Lysobacter LprI N-terminal domain-containing protein: a minibinder worked through one variant at a time

Target, a lysozyme inhibitor LprI N-terminal domain-containing protein from an unclassified Lysobacter: MLLPILLAAATCGLPPDSNLDSVIAFGNSTSYPLGMKTCKQLFPEHSDAYDAALKEWKAANVDKVKAGRGIIAEEGRRTGVDTIGMIRDNQIWLDERLRAAPKEQQTNSCNQLLKEIRGDGDGDPASGSNG

Starting binder, a 94-residue minibinder: MSEKTKELIDEAVKKGIEILDSDGDIEDLINKAISEGLEFLEENAGGALEIIVTAHNKFLEEIKDKYTLKDLIMINKVFSRKLLKHILKKREEN

A model of the two together, with the target as the first chain:
Amino acid sequence: MLLPILLAAATCGLPPDSNLDSVIAFGNSTSYPLGMKTCKQLFPEHSDAYDAALKEWKAANVDKVKAGRGIIAEEGRRTGVDTIGMIRDNQIWLDERLRAAPKEQQTNSCNQLLKEIRGDGDGDPASGSNG
Amino acid sequence: MSEKTKELIDEAVKKGIEILDSDGDIEDLINKAISEGLEFLEENAGGALEIIVTAHNKFLEEIKDKYTLKDLIMINKVFSRKLLKHILKKREEN
Repeated sequence: MLLPILLAAATCGLPPDSNLDSVIAFGNSTSYPLGMKTCKQLFPEHSDAYDAALKEWKAANVDKVKAGRGIIAEEGRRTGVDTIGMIRDNQIWLDERLRAAPKEQQTNSCNQLLKEIRGDGDGDPASGSNG
Repeated sequence: MSEKTKELIDEAVKKGIEILDSDGDIEDLINKAISEGLEFLEENAGGALEIIVTAHNKFLEEIKDKYTLKDLIMINKVFSRKLLKHILKKREEN
């Protein structure tokens, strides 16, 4: 989903959708490497797929991540809240629970994360029809 | 953090848990719990980011043994999206 941001940057400069996509991409740029690191530890046989997916995601989202980082860092300075640290700590909390979870849950969670990073599924929690 | 603020956080967490315990689709309940918690903290604590994050972390800790890992991941994704929207709204207000 690179194209909408590039087009918006060329024409407007401050569309609300572009800013939301950018801060989401930044959050994911913090969360996805941590989650994939845990998944590689649990399923080393899938490490190449995890690394490739993350590399491709990072390459596709460079501009969004840069813009989102700037927004979040500015708000952190304004408010005194370490938002970057919050995102990291929240993912670490989830990863600890993943490591302690039964094998079936570990498998399902890592498969879902991989699908989300690749964009293969919608990755949307609202997608109840897929179960 | 003041005693008043701790009470507000505890109240927000309690409200969220009560909503999650309701009948209904889990995704709808998650969205409702997080939205009402954010609305409560906006109205009563000025929507301060530190307070919102503290409340969310406490909420997760209170429910972690009652909900599946899939549900906890969904709760965190919904919260993150709504928090980021909140940040953008505050930025817009300057």

The site was mostly helical. On the target, Leu20, Val23, Ile24, Ile71 and Ile72 offered a greasy surface, and Met86, Trp93, Leu94 and Leu98 offered another. Charged side chains sat among them, notably Glu74, Glu75, Arg97 and Glu116. The binder met this with its third and fourth helices, plus a small contact from the second. In the starting model, binder Leu60 and Leu72 lay against target Trp93, binder Asp65 paired with target Arg97, binder Lys77 paired with target Glu116, and binder Leu84 and Leu88 covered the patch around target Val23.

All the structures and outcomes here are computed, coming from a structure prediction model's view of the interface, and none has been checked by experiment. Each variant was built on the running best, which at first was the starting design.

1. Let's talk about Leu69 to Lys, on the binder's fourth helix. It was predicted to hurt binding to the target, and by a large margin, so the running best stayed put. Leu69 had rested against target Leu98. With Lys there, the model could not settle on a placement for the residue, so there were no new contacts to read. A likely reason is that a charged side chain was a poor swap for a greasy one facing a leucine.

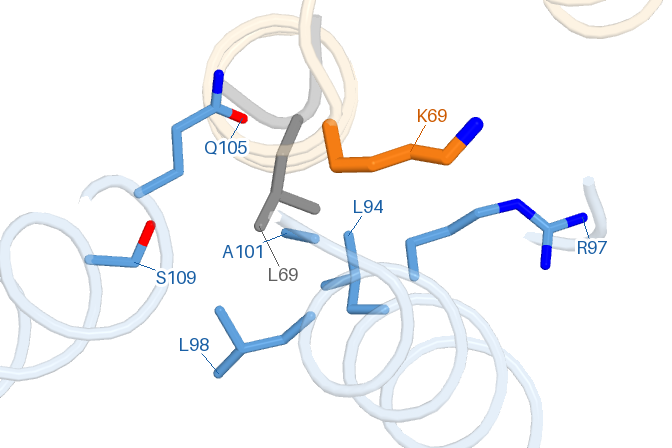
Close-up of binder Leu69 to Lys, with the old side chain in gray, the new one in orange and target residues including Arg97, Leu98 and Gln105 in blue. Throughout, dashed lines are the polar contacts of just the one model drawn; the text follows the consensus of the predictions, so the two can differ.

2. The binding outcome for Leu88 to Glu, with the running best as the point of comparison, was a large predicted loss, and the substitution was dropped. This residue was also on the fourth helix, where Leu88 had nestled among target Asn19, Leu20 and Val23. The model gave no trustworthy position for Glu88. The probable problem was a negative charge placed where the binder had been covering leucine and valine.

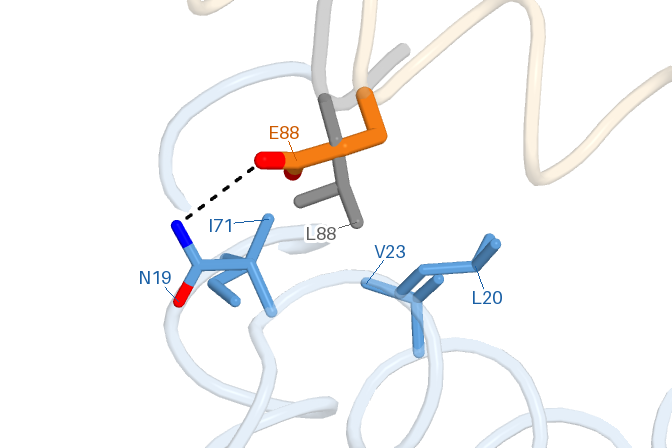
Close-up of binder Leu88 to Glu, with target residues Asn19, Leu20, Val23 and Ile71.

3. Binding of this binder to the target, given Met74 to Trp together with Arg91 to Lys, was predicted to drop clearly, and neither substitution was kept. Both positions were on the fourth helix. Met74 had only grazed target Pro125, while Trp74 pressed against it. Arg91 had touched target Ile71 and formed a salt bridge with target Glu74; Lys91 kept the first contact and lost the second. Binder Lys85 also came away from target Leu20. The lost salt bridge may have contributed, but the pair was never split, so neither change can be blamed alone.

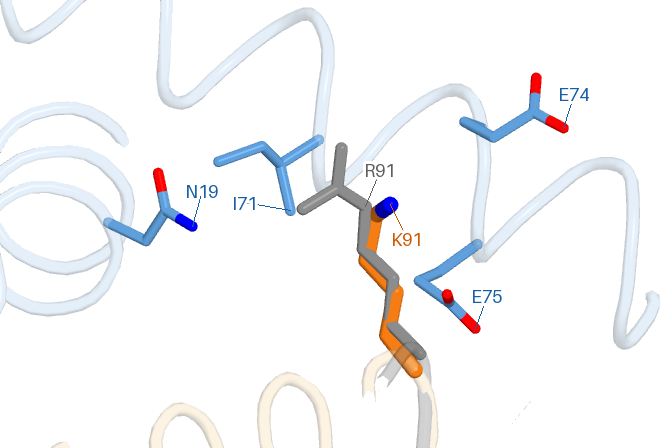
Close-up of binder Arg91 to Lys, with target residues Asn19, Ile71, Glu74 and Glu75.

4. With Leu60 to Val plus Lys64 to Met, both on the third helix, binding was predicted to weaken severely, and the running best carried on unchanged. Val60 and Met64 both still lay against target Trp93. What vanished was Lys64's contact with target Arg97, including a hydrogen bond from the binder's backbone at that position. Binder Glu61 lost its hydrogen bond to Trp93, and binder Lys77 lost its contact with Pro125. Removing Lys64 also removed a like charge near Arg97, so any relief from that was evidently outweighed. The model does not say which substitution did the damage.

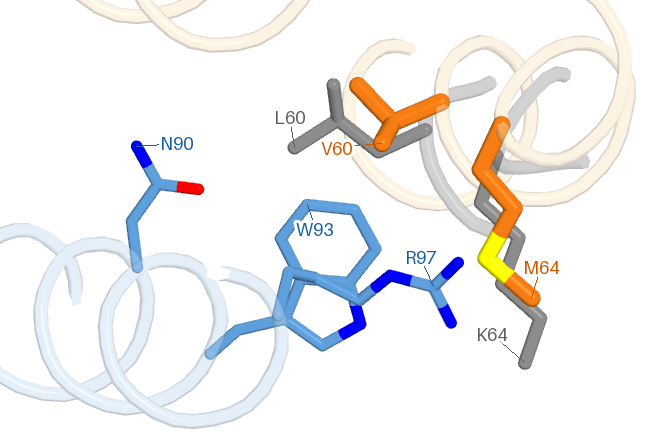
Close-up of binder Leu60 to Val and Lys64 to Met, with target residues Asn90, Trp93 and Arg97.

5. Let's talk about Glu27 to Phe combined with Leu88 to Trp. The pair was predicted to hurt binding badly, and it was set aside. Glu27, on the second helix, had touched target Ala126, and Leu88 had covered Asn19, Leu20 and Val23. Neither new side chain received a dependable placement. Trp is much bulkier than Leu and may not have fitted the space at 88, but with two large aromatics arriving together that remains a guess.

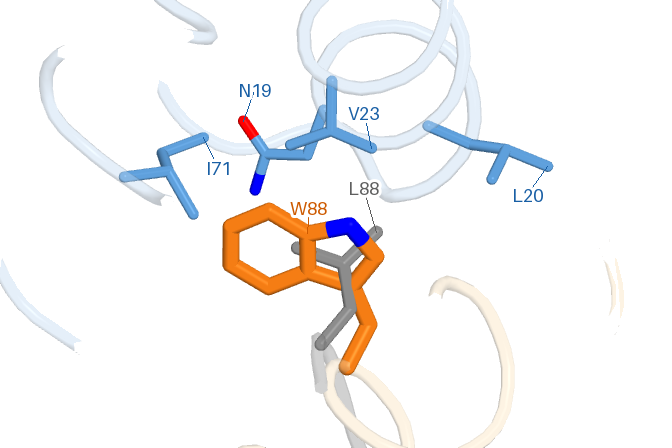
Close-up of binder Leu88 to Trp, laid onto the earlier design's pose, with target residues Asn19, Leu20, Val23 and Ile71.

6. The binding outcome for Leu60 to Ile, compared with the running best, was a large predicted loss, and Leu60 stayed. Ile60 still packed against target Trp93, but the binder shifted on the target. Binder Glu61 lost its hydrogen bond to Trp93, Asp65 lost its salt bridge with target Arg97, and Lys77 lost Pro125. Leu and Ile are equally greasy and equal in size, so the difference probably lay in shape: Ile branches right beside the backbone, and Leu does not.

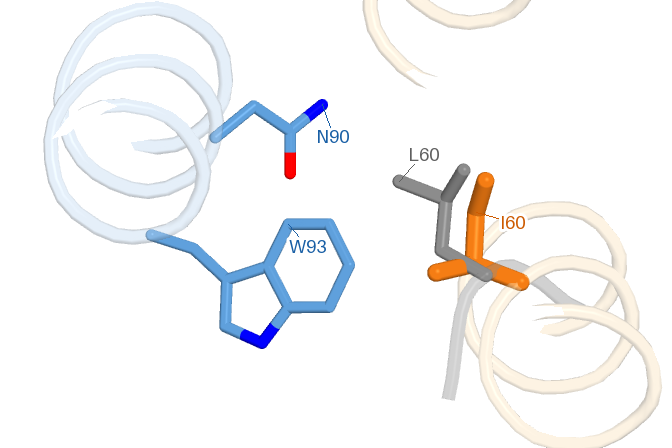
Close-up of binder Leu60 to Ile, with target residues Asn90 and Trp93.

7. Binding of this binder to the target, given Leu49 to Tyr on the third helix, was predicted to stay about level, so the substitution was not carried forward. Leu49 had touched target Val81. Tyr49 kept that contact, added Thr79 and Glu75, and made a hydrogen bond to Glu75. Elsewhere, binder Ile73 reached target Leu94, Phe79 reached Met86 and Arg81 reached Ile24, while Lys77 let go of Pro125. The contacts don't explain why so many additions brought no predicted benefit.

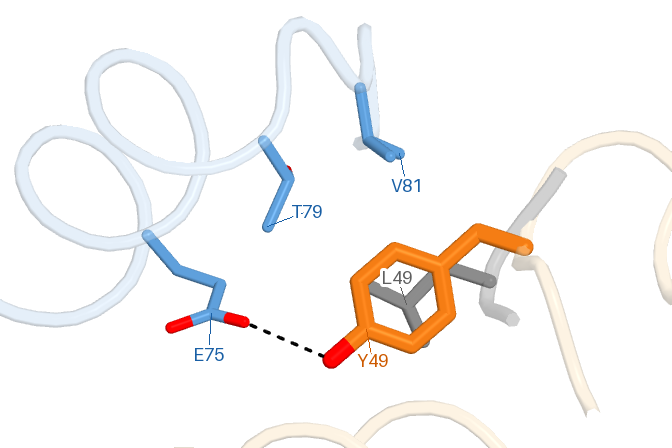
Close-up of binder Leu49 to Tyr, with target residues Glu75, Thr79 and Val81.

8. With Glu27 to Asp, binding was predicted to hold steady, and the running best kept its Glu. Asp carries the same charge on a shorter side chain, and it lost the contact with target Ala126 without finding a lasting replacement. Binder Ile73 gained target Leu94, and Lys77 lost Pro125. The contact at 27 was probably worth little to begin with.

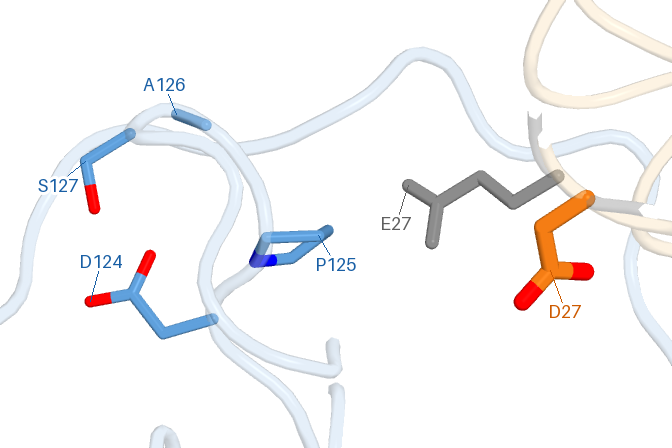
Close-up of binder Glu27 to Asp, with target residues Asp124, Pro125, Ala126 and Ser127.

9. Let's talk about Leu49 to Met with Arg91 to Gly. The pair was predicted to hurt binding, a clear loss though not among the most severe, and it was discarded. Met49 held on to target Val81. Gly91, having no side chain, gave up both Ile71 and the salt bridge with Glu74, leaving only a glancing touch on Glu75. The binder also moved: Ile73, Arg81 and Ile87 picked up target Leu94, Ile24 and Thr83, while Asn76 lost its hydrogen bond to Asn90 and Lys77 lost Pro125. The emptied position 91 is a reasonable suspect, but the two substitutions were not separated.

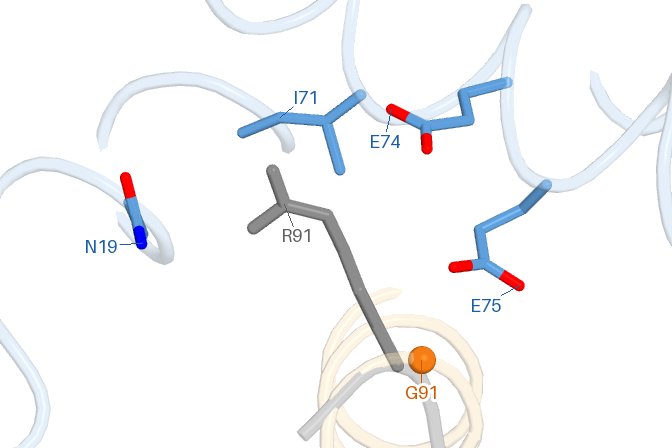
Close-up of binder Arg91 to Gly, with target residues Asn19, Ile71, Glu74 and Glu75.

10. The binding outcome for Leu69 to Ile plus Ile73 to Thr, against the running best, was a predicted gain, and the pair became the new running best. Leu69 had touched only target Leu98, whereas Ile69 packed against Arg97, Leu98 and Gln105. Ile73 had brushed Leu94 and Ser109, and Thr73 merely brushed Leu94. Lys77 lost Pro125. The broader greasy contact at 69 may be the reason, though the pair was tested only as a pair.

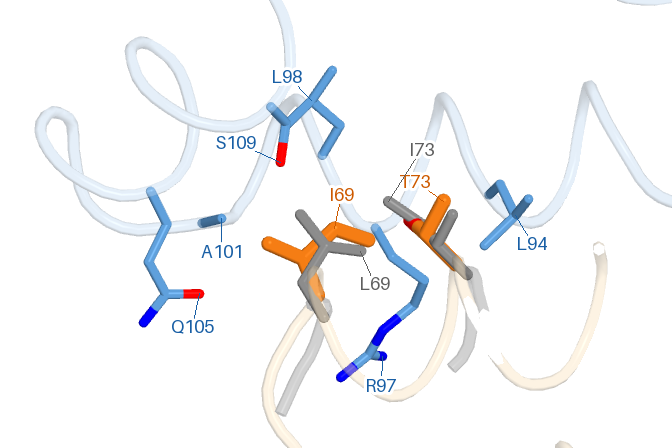
Close-up of binder Leu69 to Ile and Ile73 to Thr, with target residues including Leu94, Arg97, Leu98 and Gln105.

11. Binding of this binder to the target, given Asp65 to Ala and Ile69 to Ala, was predicted to drop sharply, so Asp65 and Ile69 both stayed. Ala65 could not keep the salt bridge with target Arg97 and had no steady contact of its own. Ala69 lost all the packing on Arg97, Leu98 and Gln105, leaving a hydrogen bond from the binder's backbone to Gln105. A charge pair and a greasy contact went at once, and their shares of the loss can't be told apart.

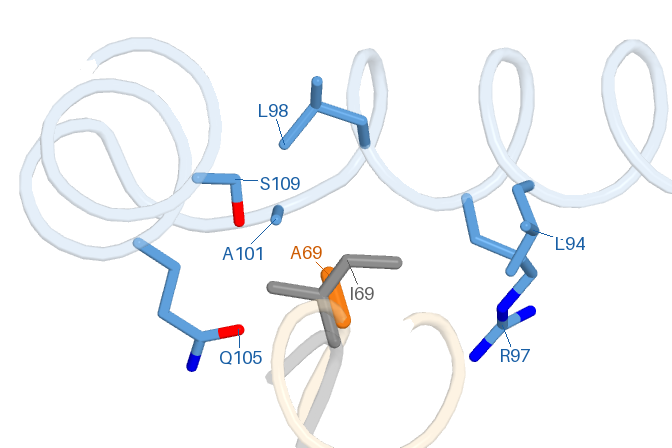
Close-up of binder Ile69 to Ala, with target residues including Arg97, Leu98 and Gln105.

12. With Asn94 to Gln, at the loop that ends the binder, binding was predicted to stay about the same, and Asn94 was retained. Asn94 had leaned on target Arg78. The longer Gln94 did so too and added a hydrogen bond to it. That extra bond appears to have counted for little, perhaps because it sat at the very end of the chain.

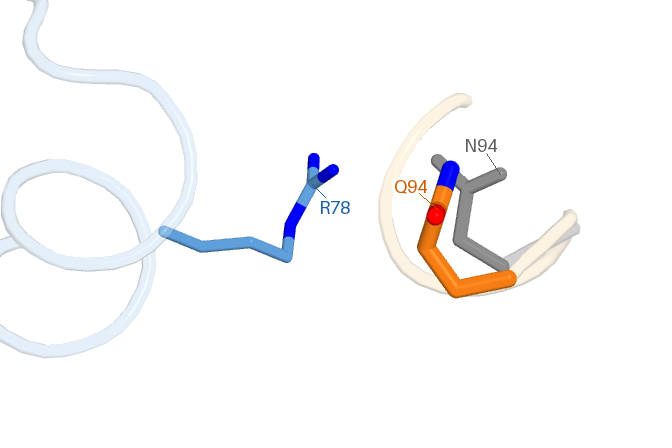
Close-up of binder Asn94 to Gln, with target residue Arg78.

13. Let's talk about Lys77 to Arg alongside Arg81 to Phe, both on the fourth helix. Together they were not predicted to change binding noticeably, and the running best stood. Lys77 had paired with target Glu116 and touched Ala126. Arg77, with the same positive charge, kept the salt bridge and added a hydrogen bond to Asn28. Arg81 had only skimmed Ser127, while Phe81 packed on Leu20 and Ile24. The binder shifted in the process, which may have offset the new contacts.

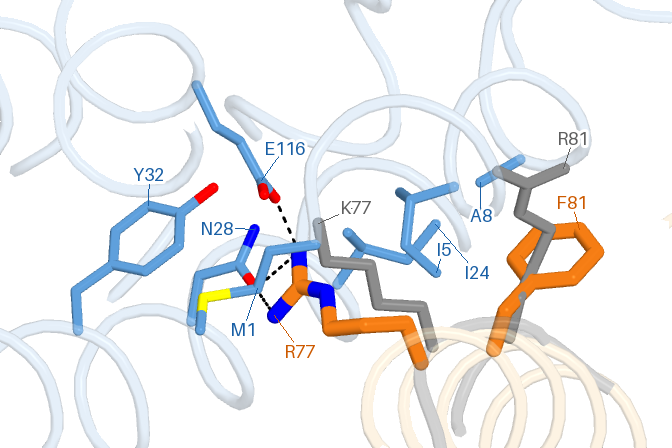
Close-up of binder Lys77 to Arg and Arg81 to Phe, with target residues including Ile24, Asn28 and Glu116.

14. The binding outcome for Ile69 to Thr, relative to the running best, was a large predicted loss, and Ile69 remained. Thr69 still touched target Leu98 and made hydrogen bonds to Gln105 from both its side chain and its backbone. It lost the packing on Arg97 and Gln105. Thr is smaller and more polar than Ile, and the hydrogen bonds apparently did not make up for the missing greasy surface.

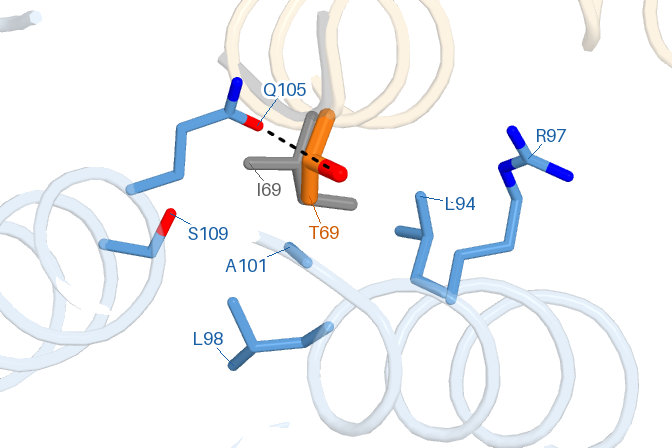
Close-up of binder Ile69 to Thr, with target residues including Arg97, Leu98 and Gln105.

15. Binding of this binder to the target, given Leu84 to Tyr on the fourth helix, was predicted to rise, and Tyr84 joined the running best. Leu84 had packed on target Val23 and Ile24. Tyr84 kept both and extended to Ile72 and Ile87. Binder Leu83 also gained Met86, and binder Leu88 exchanged Val23 for Ile71. This was a single substitution, so the predicted gain belongs to it; the larger aromatic side chain probably helped by covering more of the greasy patch.

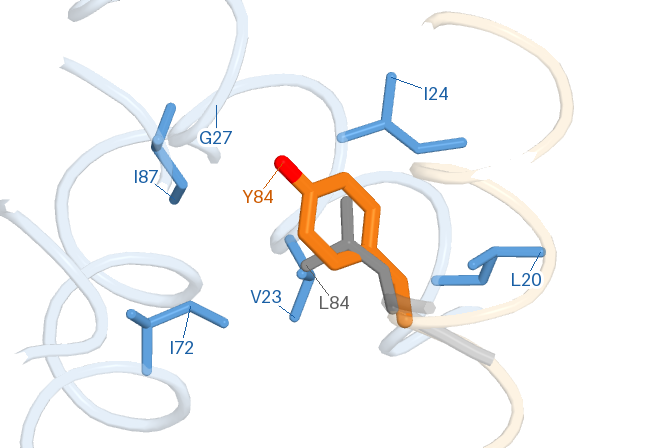
Close-up of binder Leu84 to Tyr, with target residues including Val23, Ile24, Ile72 and Ile87.

16. With Arg81 to Met, binding was predicted to hold steady, and Arg81 was left in place. Arg81 had made passing contact with target Leu20 and Ile24, and Met81 packed on both more firmly. Met is greasy and suits those neighbors, yet no advantage appeared. The contacts alone don't show why.

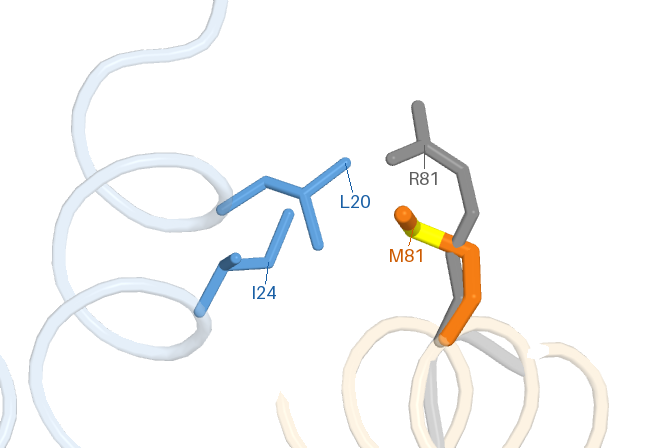
Close-up of binder Arg81 to Met, with target residues Leu20 and Ile24.

17. Let's talk about Ile69 to Leu together with Tyr84 to Val. The pair was predicted to hurt binding severely, and it was rejected. Leu69 held target Arg97 and Leu98 but lost Gln105. Val84 touched Leu20, Val23 and Ile24 but lost Ile72 and Ile87. Binder Lys64 dropped its backbone hydrogen bond to Arg97, and binder Leu88 dropped Ile71. Val is much smaller than Tyr, which fits the reduced reach at 84, but the loss belongs to the pair.

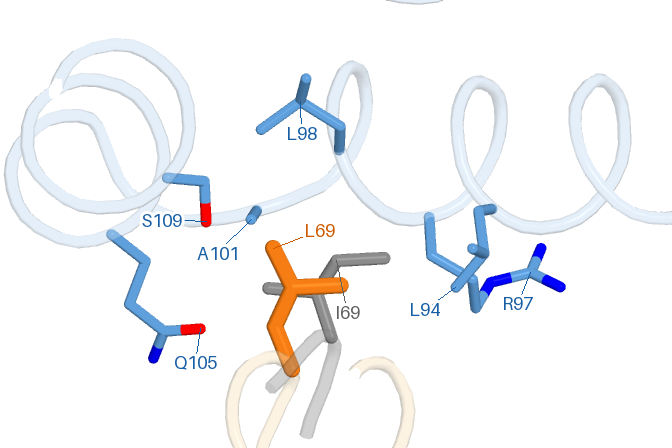
Close-up of binder Ile69 to Leu, with target residues including Arg97, Leu98 and Gln105.

18. The binding outcome for Leu60 to Gln, with the running best as the point of comparison, was a predicted wash, so Leu60 was kept. Gln60 still packed on target Trp93 and added a hydrogen bond to Asn90. Binder Ile69 gained Ala101, and binder Leu72 gained Arg97. Gln is polar but, like Leu, does not branch beside the backbone, which may be why it was tolerated here.

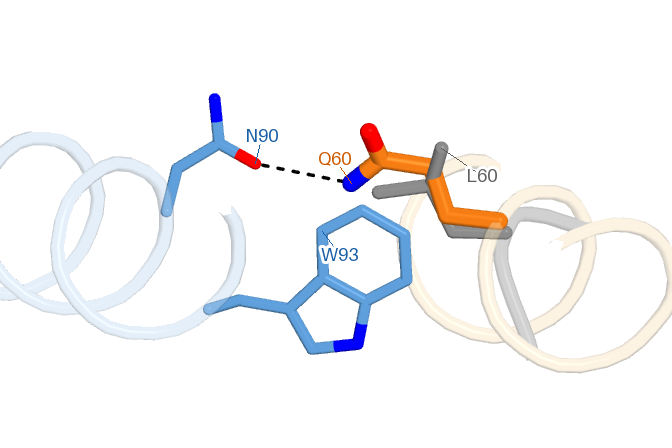
Close-up of binder Leu60 to Gln, with target residues Asn90 and Trp93.

The overall best was therefore the starting design carrying Leu69 to Ile, Ile73 to Thr and Leu84 to Tyr, with a large predicted improvement over the start: MSEKTKELIDEAVKKGIEILDSDGDIEDLINKAISEGLEFLEENAGGALEIIVTAHNKFLEEIKDKYTIKDLTMINKVFSRKLYKHILKKREEN

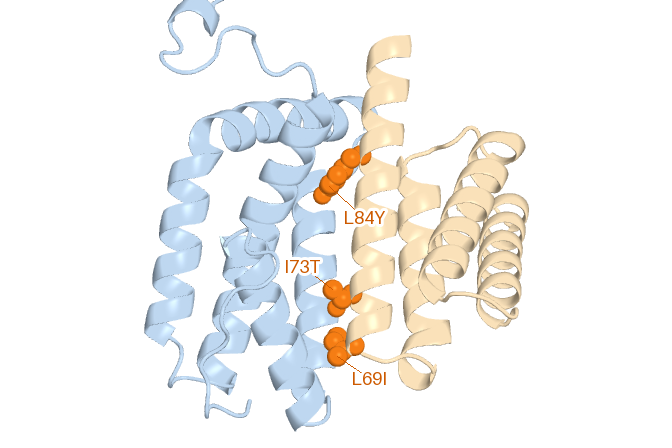
The whole final complex, with the target in pale blue, the binder in pale orange and the side chains that differ from the start shown as orange spheres.

So what does this target want from a binder? The predictions favor greasy side chains of the right shape on the fourth helix. Position 69 wants Ile, set against target Arg97, Leu98 and Gln105. Lys and Thr each cost a lot there on their own, and Ala and Leu appeared only in pairs that did badly. Position 84 favors a large aromatic: Tyr, spanning Val23, Ile24, Ile72 and Ile87, beat Leu by itself. Position 88 is best left as Leu, near Asn19, Leu20 and Ile71. Glu was strongly disfavored, and Trp failed in company with another change.

On the third helix, position 60 faces Trp93 and accepts Leu or Gln, while Ile should be avoided and Val is suspect. Keeping Asp65 opposite Arg97 and Lys64 beside it looks sensible, though each was replaced only as part of a pair. The same caution applies to Arg91, which touches Ile71: both pairs that altered it lost ground. At 77, a positive charge facing Glu116 is the safe choice, since Lys and Arg both kept that salt bridge.

Other positions looked forgiving. Tyr at 49, Asp at 27, Met at 81 and Gln at 94 each left predicted binding about level. The role of Thr73 is unresolved, because it arrived together with Ile69. The wider lesson is that an added contact or hydrogen bond did not reliably bring a predicted gain. What the predictions favor is keeping the greasy core well covered and the charge pairs around it intact.